The target was a ferric uptake regulator family protein from Clostridium, possibly just one domain of it. The binder was a nanobody, and its site was a largely helical patch with adjoining loops, where charged and hydrophobic side chains sat close together. All structures and effects on binding here were computed predictions, not measurements.

Target sequence: MNWENLLKDKKIKVTRARIDILKILQECQKSMTAEHIYSIFCEHNKDVNISTIYRSLELFEEKNIVDKVFLPEGVNGFSLKKDDHKHRLKCEVCNKEILVHCPFKQIEELINSEANFKITDHSITLKGICEDCNDKNNKEKHN

Starting nanobody: QVQLQESGGGLVQPGGSLRLSCAASGTIDRLFSMGWYRQAPGKERELVASISYNDDTNYAESVEGRFTISRDNVKNTLYLQMNSLKPEDTAMYYCRDLLYDSWGQGTQVTVSS

Predicted starting complex, target first:
Amino acid sequence: MNWENLLKDKKIKVTRARIDILKILQECQKSMTAEHIYSIFCEHNKDVNISTIYRSLELFEEKNIVDKVFLPEGVNGFSLKKDDHKHRLKCEVCNKEILVHCPFKQIEELINSEANFKITDHSITLKGICEDCNDKNNKEKHN
Amino acid sequence: QVQLQESGGGLVQPGGSLRLSCAASGTIDRLFSMGWYRQAPGKERELVASISYNDDTNYAESVEGRFTISRDNVKNTLYLQMNSLKPEDTAMYYCRDLLYDSWGQGTQVTVSS
């Protein structure tokens, strides 16, 4: 990924710290706290303070580059925003995960036209039962 | 999860050399941000060297010029080349993956005449 071009396209001032934050987030497949990112910078003797990391993460969230989630530890975690065209659907029985195309674009267009509003972000939680698990469940329940 | 296993420690005379290895396994595609740490008896664990994914390296002042950190992402192995060893380098040496906060079991380095 060319992070310099992404930052320019989003009209964000390009700094080494911001590039490095994005590279760290790209490599980690889970949400990271600002404190964890800061600790990595410290172990590499990078001259950055934690406020710079917080400000950068807040800006990335505002510009739809990252998602912010509340972690069980009572702190915010951050992760790169996934492709807007697909969302993760997890089977509640076997934990199988698939990517599904985002249906929200059509709904967004309807809301924009009716409300004279431009939707800039959305969040969808998708849970379900995969076809294999649903077939087993239906057979067990039918009598 | 990432499992780290150090090797290459041993007994060496002052002025000698050793090469430590840290083999990574588990759910890991490559070494990203890694470090070598050491703990001498009665002392706190301290950073010896680190290497970022950009190949930026950082060394403790006490080892700069004598130690070299490197990695091989084909073998998923981190290295520490230790030259001009001193008795003060005697410690248990640990490998750490900074992204997953995983530690190896350590390998003993003893520098004594």

Residues are numbered sequentially along each chain, not by an antibody scheme. At the start, the nanobody's CDR1 lay against target I24, E27 and H44, its CDR2 against E43 through K46, and its CDR3 across a surface that included M32 and H36. Each step changed the parent sequence, meaning the best design up to that point.

## Step 1: Y53→G

Versus the starting sequence, the Y53→G variant was predicted to be the stronger binder. Y53, in CDR2, had only grazed target D20, and glycine made no lasting contact. Elsewhere, binder N58 gained a hydrogen bond to the backbone of target E43. Removing a ring that contributed little may have let the loop settle, and the change was kept.

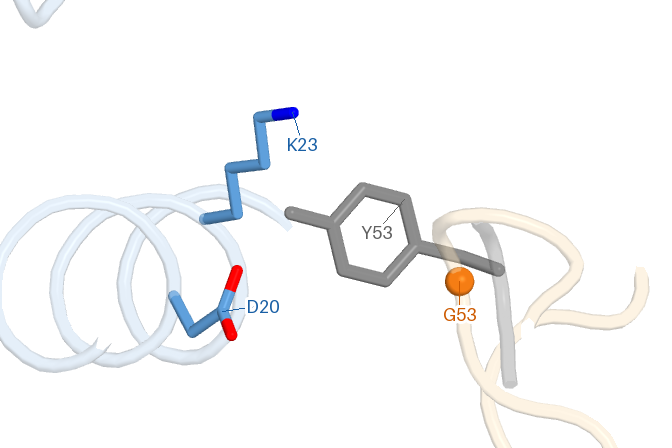
Y53→G near target D20 and K23, with the old side chain in gray, the new in orange and target residues in blue. Dashes in these pictures mark polar contacts in a single prediction; the text goes by what most predictions agree on, which may be fewer bonds.

## Step 2: S52→T/D55→G/N58→K

With S52→T/D55→G/N58→K in place, predicted binding fell sharply, and the variant could not be docked reliably. Among these CDR2 residues, D55 had made no stable contact, S52 had rested on target H44, and N58 had touched H44 and N45 while bonding to the E43 backbone. A lysine near target K46 could have been repelled, but the three changes were not tested separately.

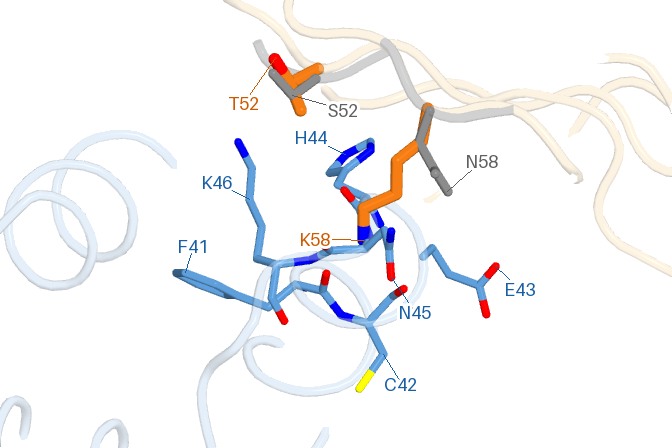
N58→K and S52→T overlaid on the parent pose, beside target E43, H44, N45 and K46.

## Step 3: I51→Y

Against the target, the I51→Y variant was predicted to perform far worse than the parent sequence, with no clear binding position. I51 had only brushed target H44, so its contacts did not explain the result. This CDR2 position usually faces the nanobody's core, where a tyrosine might distort the loop.

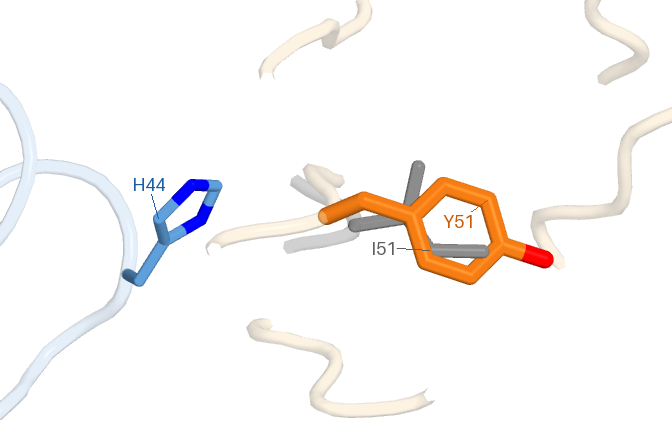
I51→Y overlaid on the parent pose, near target H44.

## Step 4: L98→I

In the L98→I variant, the binder's modelled hold was much weaker and its placement uncertain. L98, in CDR3, had lain against target E43 and H44, with its backbone hydrogen-bonded to H36. Isoleucine is equally hydrophobic but branches nearer the backbone, which may have spoiled that fit.

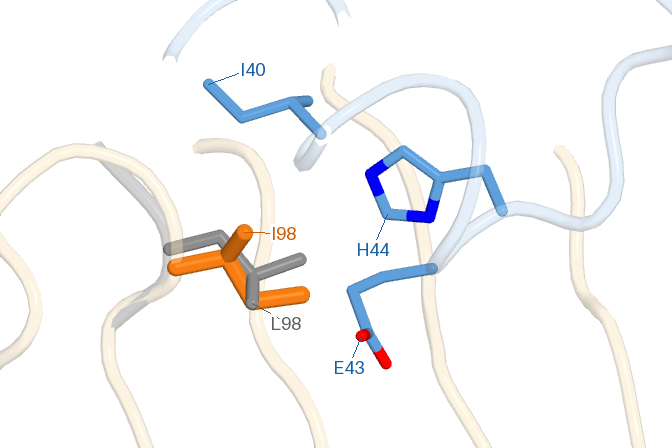
L98→I overlaid on the parent pose, among target I40, E43 and H44.

## Step 5: S33→N

Given S33→N, the model expected greatly diminished binding and found no convincing complex. S33, in CDR1, had sat against target H44 and hydrogen-bonded to it. Asparagine can also form hydrogen bonds, but its longer side chain probably lacked room.

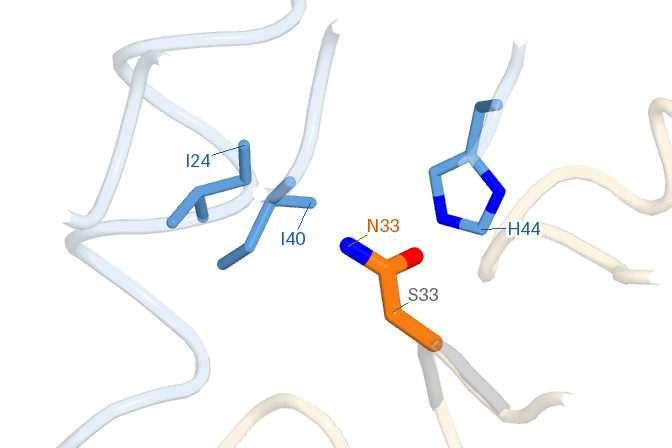
S33→N overlaid on the parent pose, near target I24, I40 and H44.

## Step 6: L99→F

On this prediction, L99→F made binding much weaker, leaving no dependable pose. L99, in CDR3, had nestled against target E27 and M32, while its backbone bonded to H36. A rigid aromatic ring may have been too large for a spot that suited leucine.

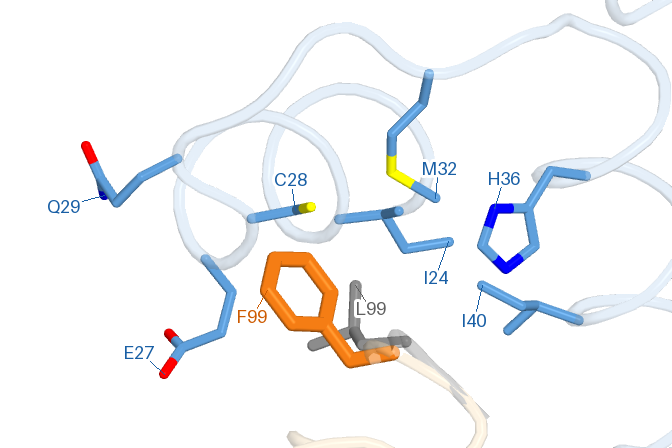
L99→F overlaid on the parent pose, near target E27, C28, M32 and H36.

## Step 7: F32→S/S33→T/R96→H

Versus the parent sequence, F32→S/S33→T/R96→H was predicted to be a far weaker binder, and its orientation was unresolved. F32, in CDR1, had covered target K23, I24 and E27, and S33 had bonded to H44. R96, in CDR3, had scarcely reached E43. Losing the phenylalanine's broad nonpolar surface was a plausible cause, though any of the three could have contributed.

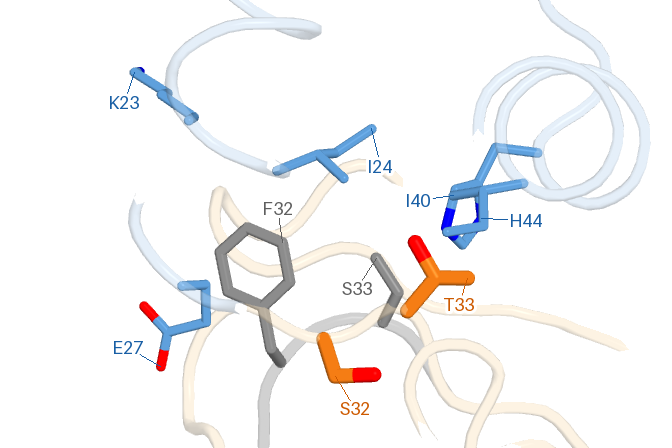
F32→S and S33→T overlaid on the parent pose, facing target K23, I24, E27 and H44.

## Step 8: N54→L

With N54→L in place, computed binding dropped steeply and no reliable arrangement emerged. N54, in CDR2, had hydrogen-bonded to target D20 and K23. A leucine side chain cannot make those bonds, and it was probably a poor match for such charged surroundings.

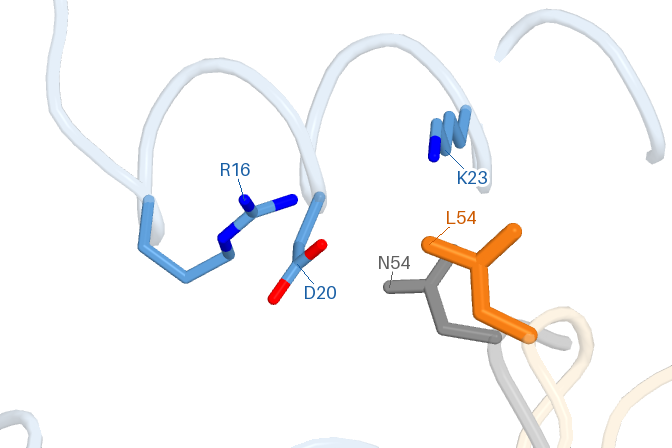
N54→L overlaid on the parent pose, beside target R16, D20 and K23.

## Step 9: S33→R/D56→E

The S33→R/D56→E variant was predicted to perform far below the parent sequence and could not be placed with confidence. S33 had bonded to target H44, and D56, in CDR2, had formed a salt bridge with K46. Glutamate preserved the charge, so crowding by arginine seemed the likelier problem, in line with step 5, although neither change was isolated.

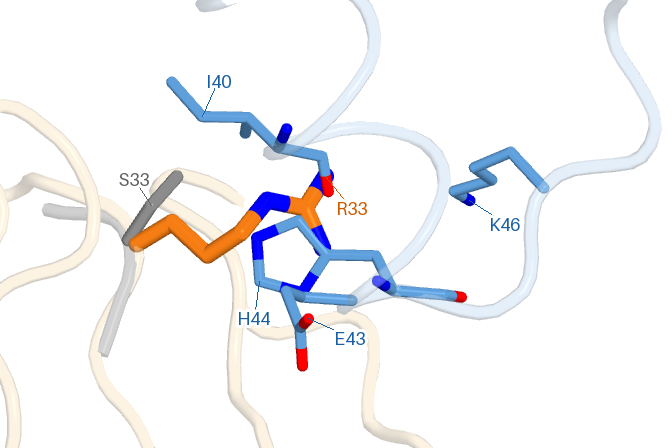
S33→R overlaid on the parent pose, near target I40, E43, H44 and K46.

## Step 10: D56→L/R96→I

In the D56→L/R96→I variant, the expected hold on the target was much weaker, with no trustworthy pose. Leucine removed the charge that had paired with target K46. R96 had made only a glancing contact with E43, but it might have supported CDR3, so the loss could not be assigned to the salt bridge alone.

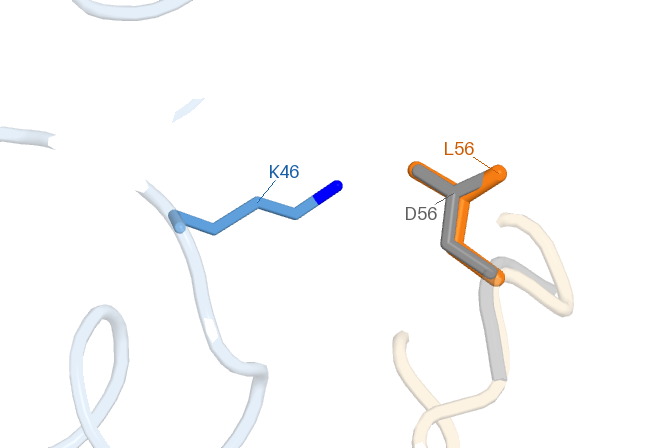
D56→L overlaid on the parent pose, next to target K46.

## Step 11: N54→D

Given N54→D, the model expected improved binding. Where asparagine had hydrogen-bonded to target D20 and K23, aspartate formed salt bridges with R16 and K23 and also leaned against K23. It sat close to the like-charged D20, but the two positive partners apparently outweighed that repulsion. D54 joined G53 in the parent sequence.

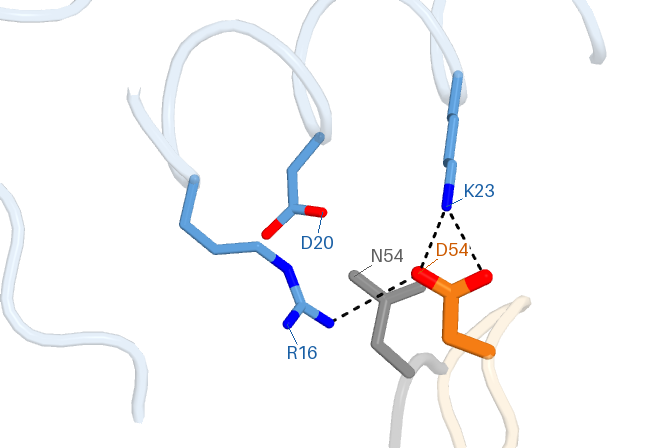
N54→D with target R16, D20 and K23.

## Step 12: T27→S/R30→F

On this prediction, T27→S/R30→F weakened binding greatly, and the complex was poorly defined. In CDR1, binder T27 had made no persistent contact, whereas R30 had formed a salt bridge with target E27. Replacing that charge with an aromatic ring was the more obvious suspect, but it was not tested alone.

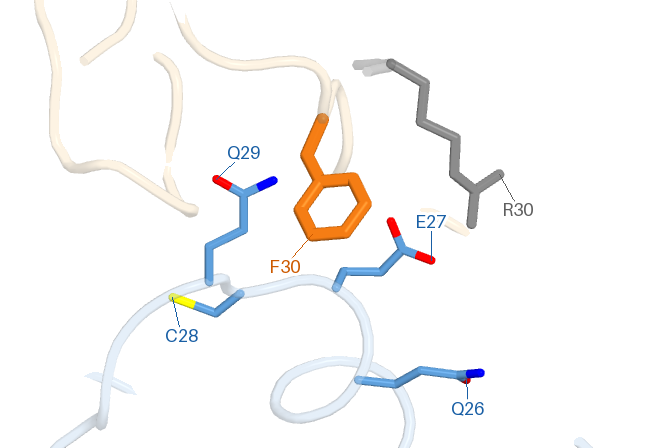
R30→F overlaid on the parent pose, near target Q26, E27, C28 and Q29.

## Step 13: D29→S/S52→D

Versus the parent sequence, the D29→S/S52→D variant was predicted to bind more strongly. In CDR1, a faint contact with target Q29 gave way to an equally faint one with E27. In CDR2, D52 kept serine's contact with H44 and added a salt bridge to K46, already the partner of binder D56. Either the new bridge or the removal of an acid near E27 could have helped, and both changes were carried forward.

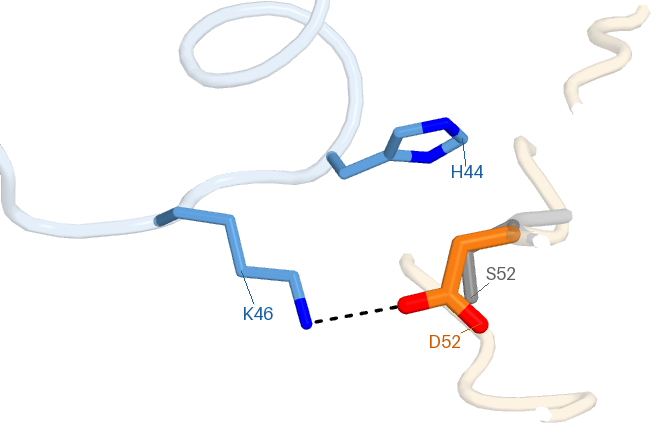
S52→D with target H44 and K46.

## Step 14: S50→G/G53→W/Y100→M

With S50→G/G53→W/Y100→M in place, predicted binding rose. W53 hydrogen-bonded to target D20 and spread over D20, I24, I40, F41 and H44, where glycine had offered nothing. G50, in CDR2, gave up serine's hydrogen bonds to H44 and the E43 backbone, and M100, in CDR3, lost tyrosine's hydrogen bond and packing with Q29.

Binder L98 also shifted from target H44 to I40, while R30 gained packing against E27 and L99 against C28. The tryptophan's coverage of a largely hydrophobic patch plausibly outweighed the lost bonds, though no variant isolated it. All three changes were kept.

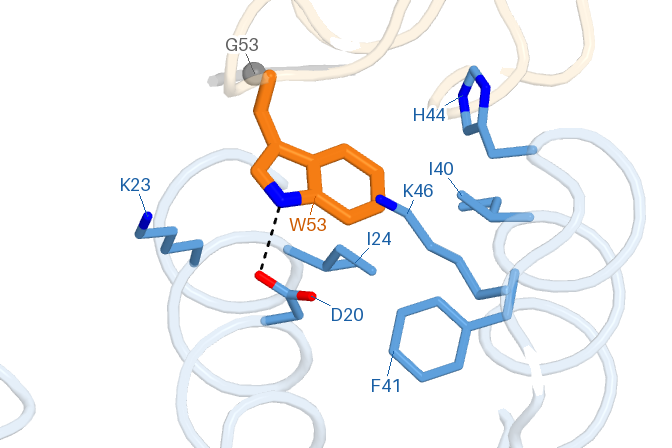
G53→W among target D20, I24, I40, F41 and H44.

## Step 15: W53→R/L98→S

Against the target, W53→R/L98→S was predicted to fare far worse than the parent sequence, without a credible docking. Arginine put a charge where tryptophan had covered target I24, I40 and F41, and serine removed the leucine that had lain on I40 and E43. Both stripped away nonpolar surface, and their effects could not be separated.

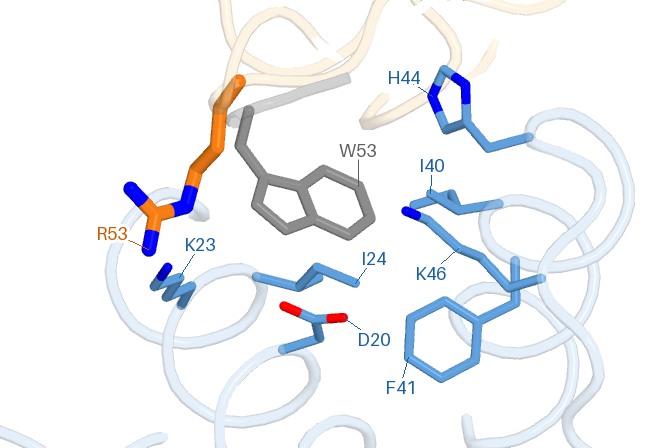
W53→R overlaid on the parent pose, near target D20, I24, I40, F41 and H44.

## Step 16: I51→F

In the I51→F variant, the computed hold was much weaker and the binding position again unclear. The marginal contact of I51 with target H44 offered no explanation. Together with step 3, the result suggested that an aromatic ring, with or without a hydroxyl, fitted poorly within the nanobody here.

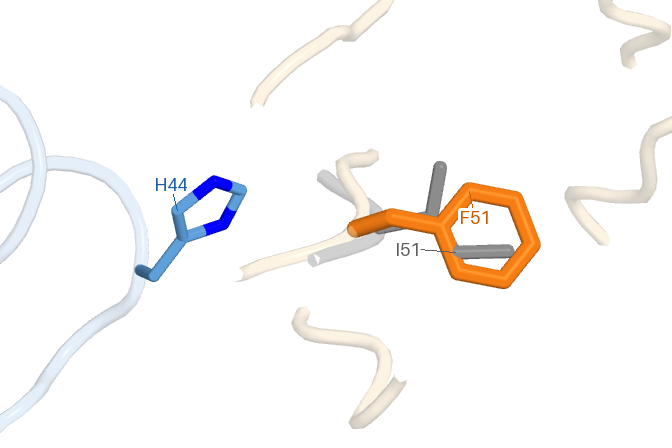
I51→F overlaid on the parent pose, near target H44.

## The resulting design

The best design came from step 14 and differed from the start by D29→S/S50→G/S52→D/Y53→W/N54→D/Y100→M. It had a confidently modelled interface and was predicted to bind far better than the starting nanobody.

Final nanobody: QVQLQESGGGLVQPGGSLRLSCAASGTISRLFSMGWYRQAPGKERELVAGIDWDDDTNYAESVEGRFTISRDNVKNTLYLQMNSLKPEDTAMYYCRDLLMDSWGQGTQVTVSS

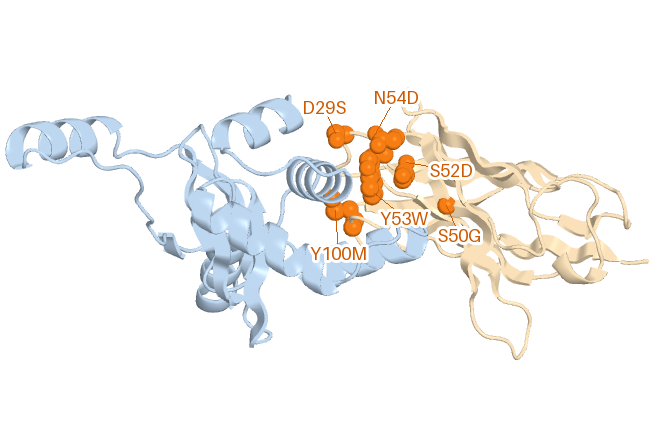
The whole final complex, with the target in pale blue, the binder in pale orange and side chains that differ from the start as orange spheres.

## What the target wanted

The predictions favored a hydrophobic center bordered by matched charges. Binder W53 covered target I24, I40, F41 and H44, F32 lay over K23, I24 and E27, and the leucines at 98 and 99 packed nearby while bonding through their backbones to H36. Acids suited CDR2, with D54 facing target K23, and D52 and D56 facing K46. On the CDR1 side, R30 and S29 engaged target E27. A small serine at binder position 33 bonded to H44, while framework Y37 and CDR2 N58 bonded to E43.

The single changes argued against aromatic rings at binder positions 51 and 99, isoleucine at 98, a larger side chain at 33 and a hydrophobic one at 54. Combined changes suggested, less firmly, keeping R30, F32, W53, D56 and N58.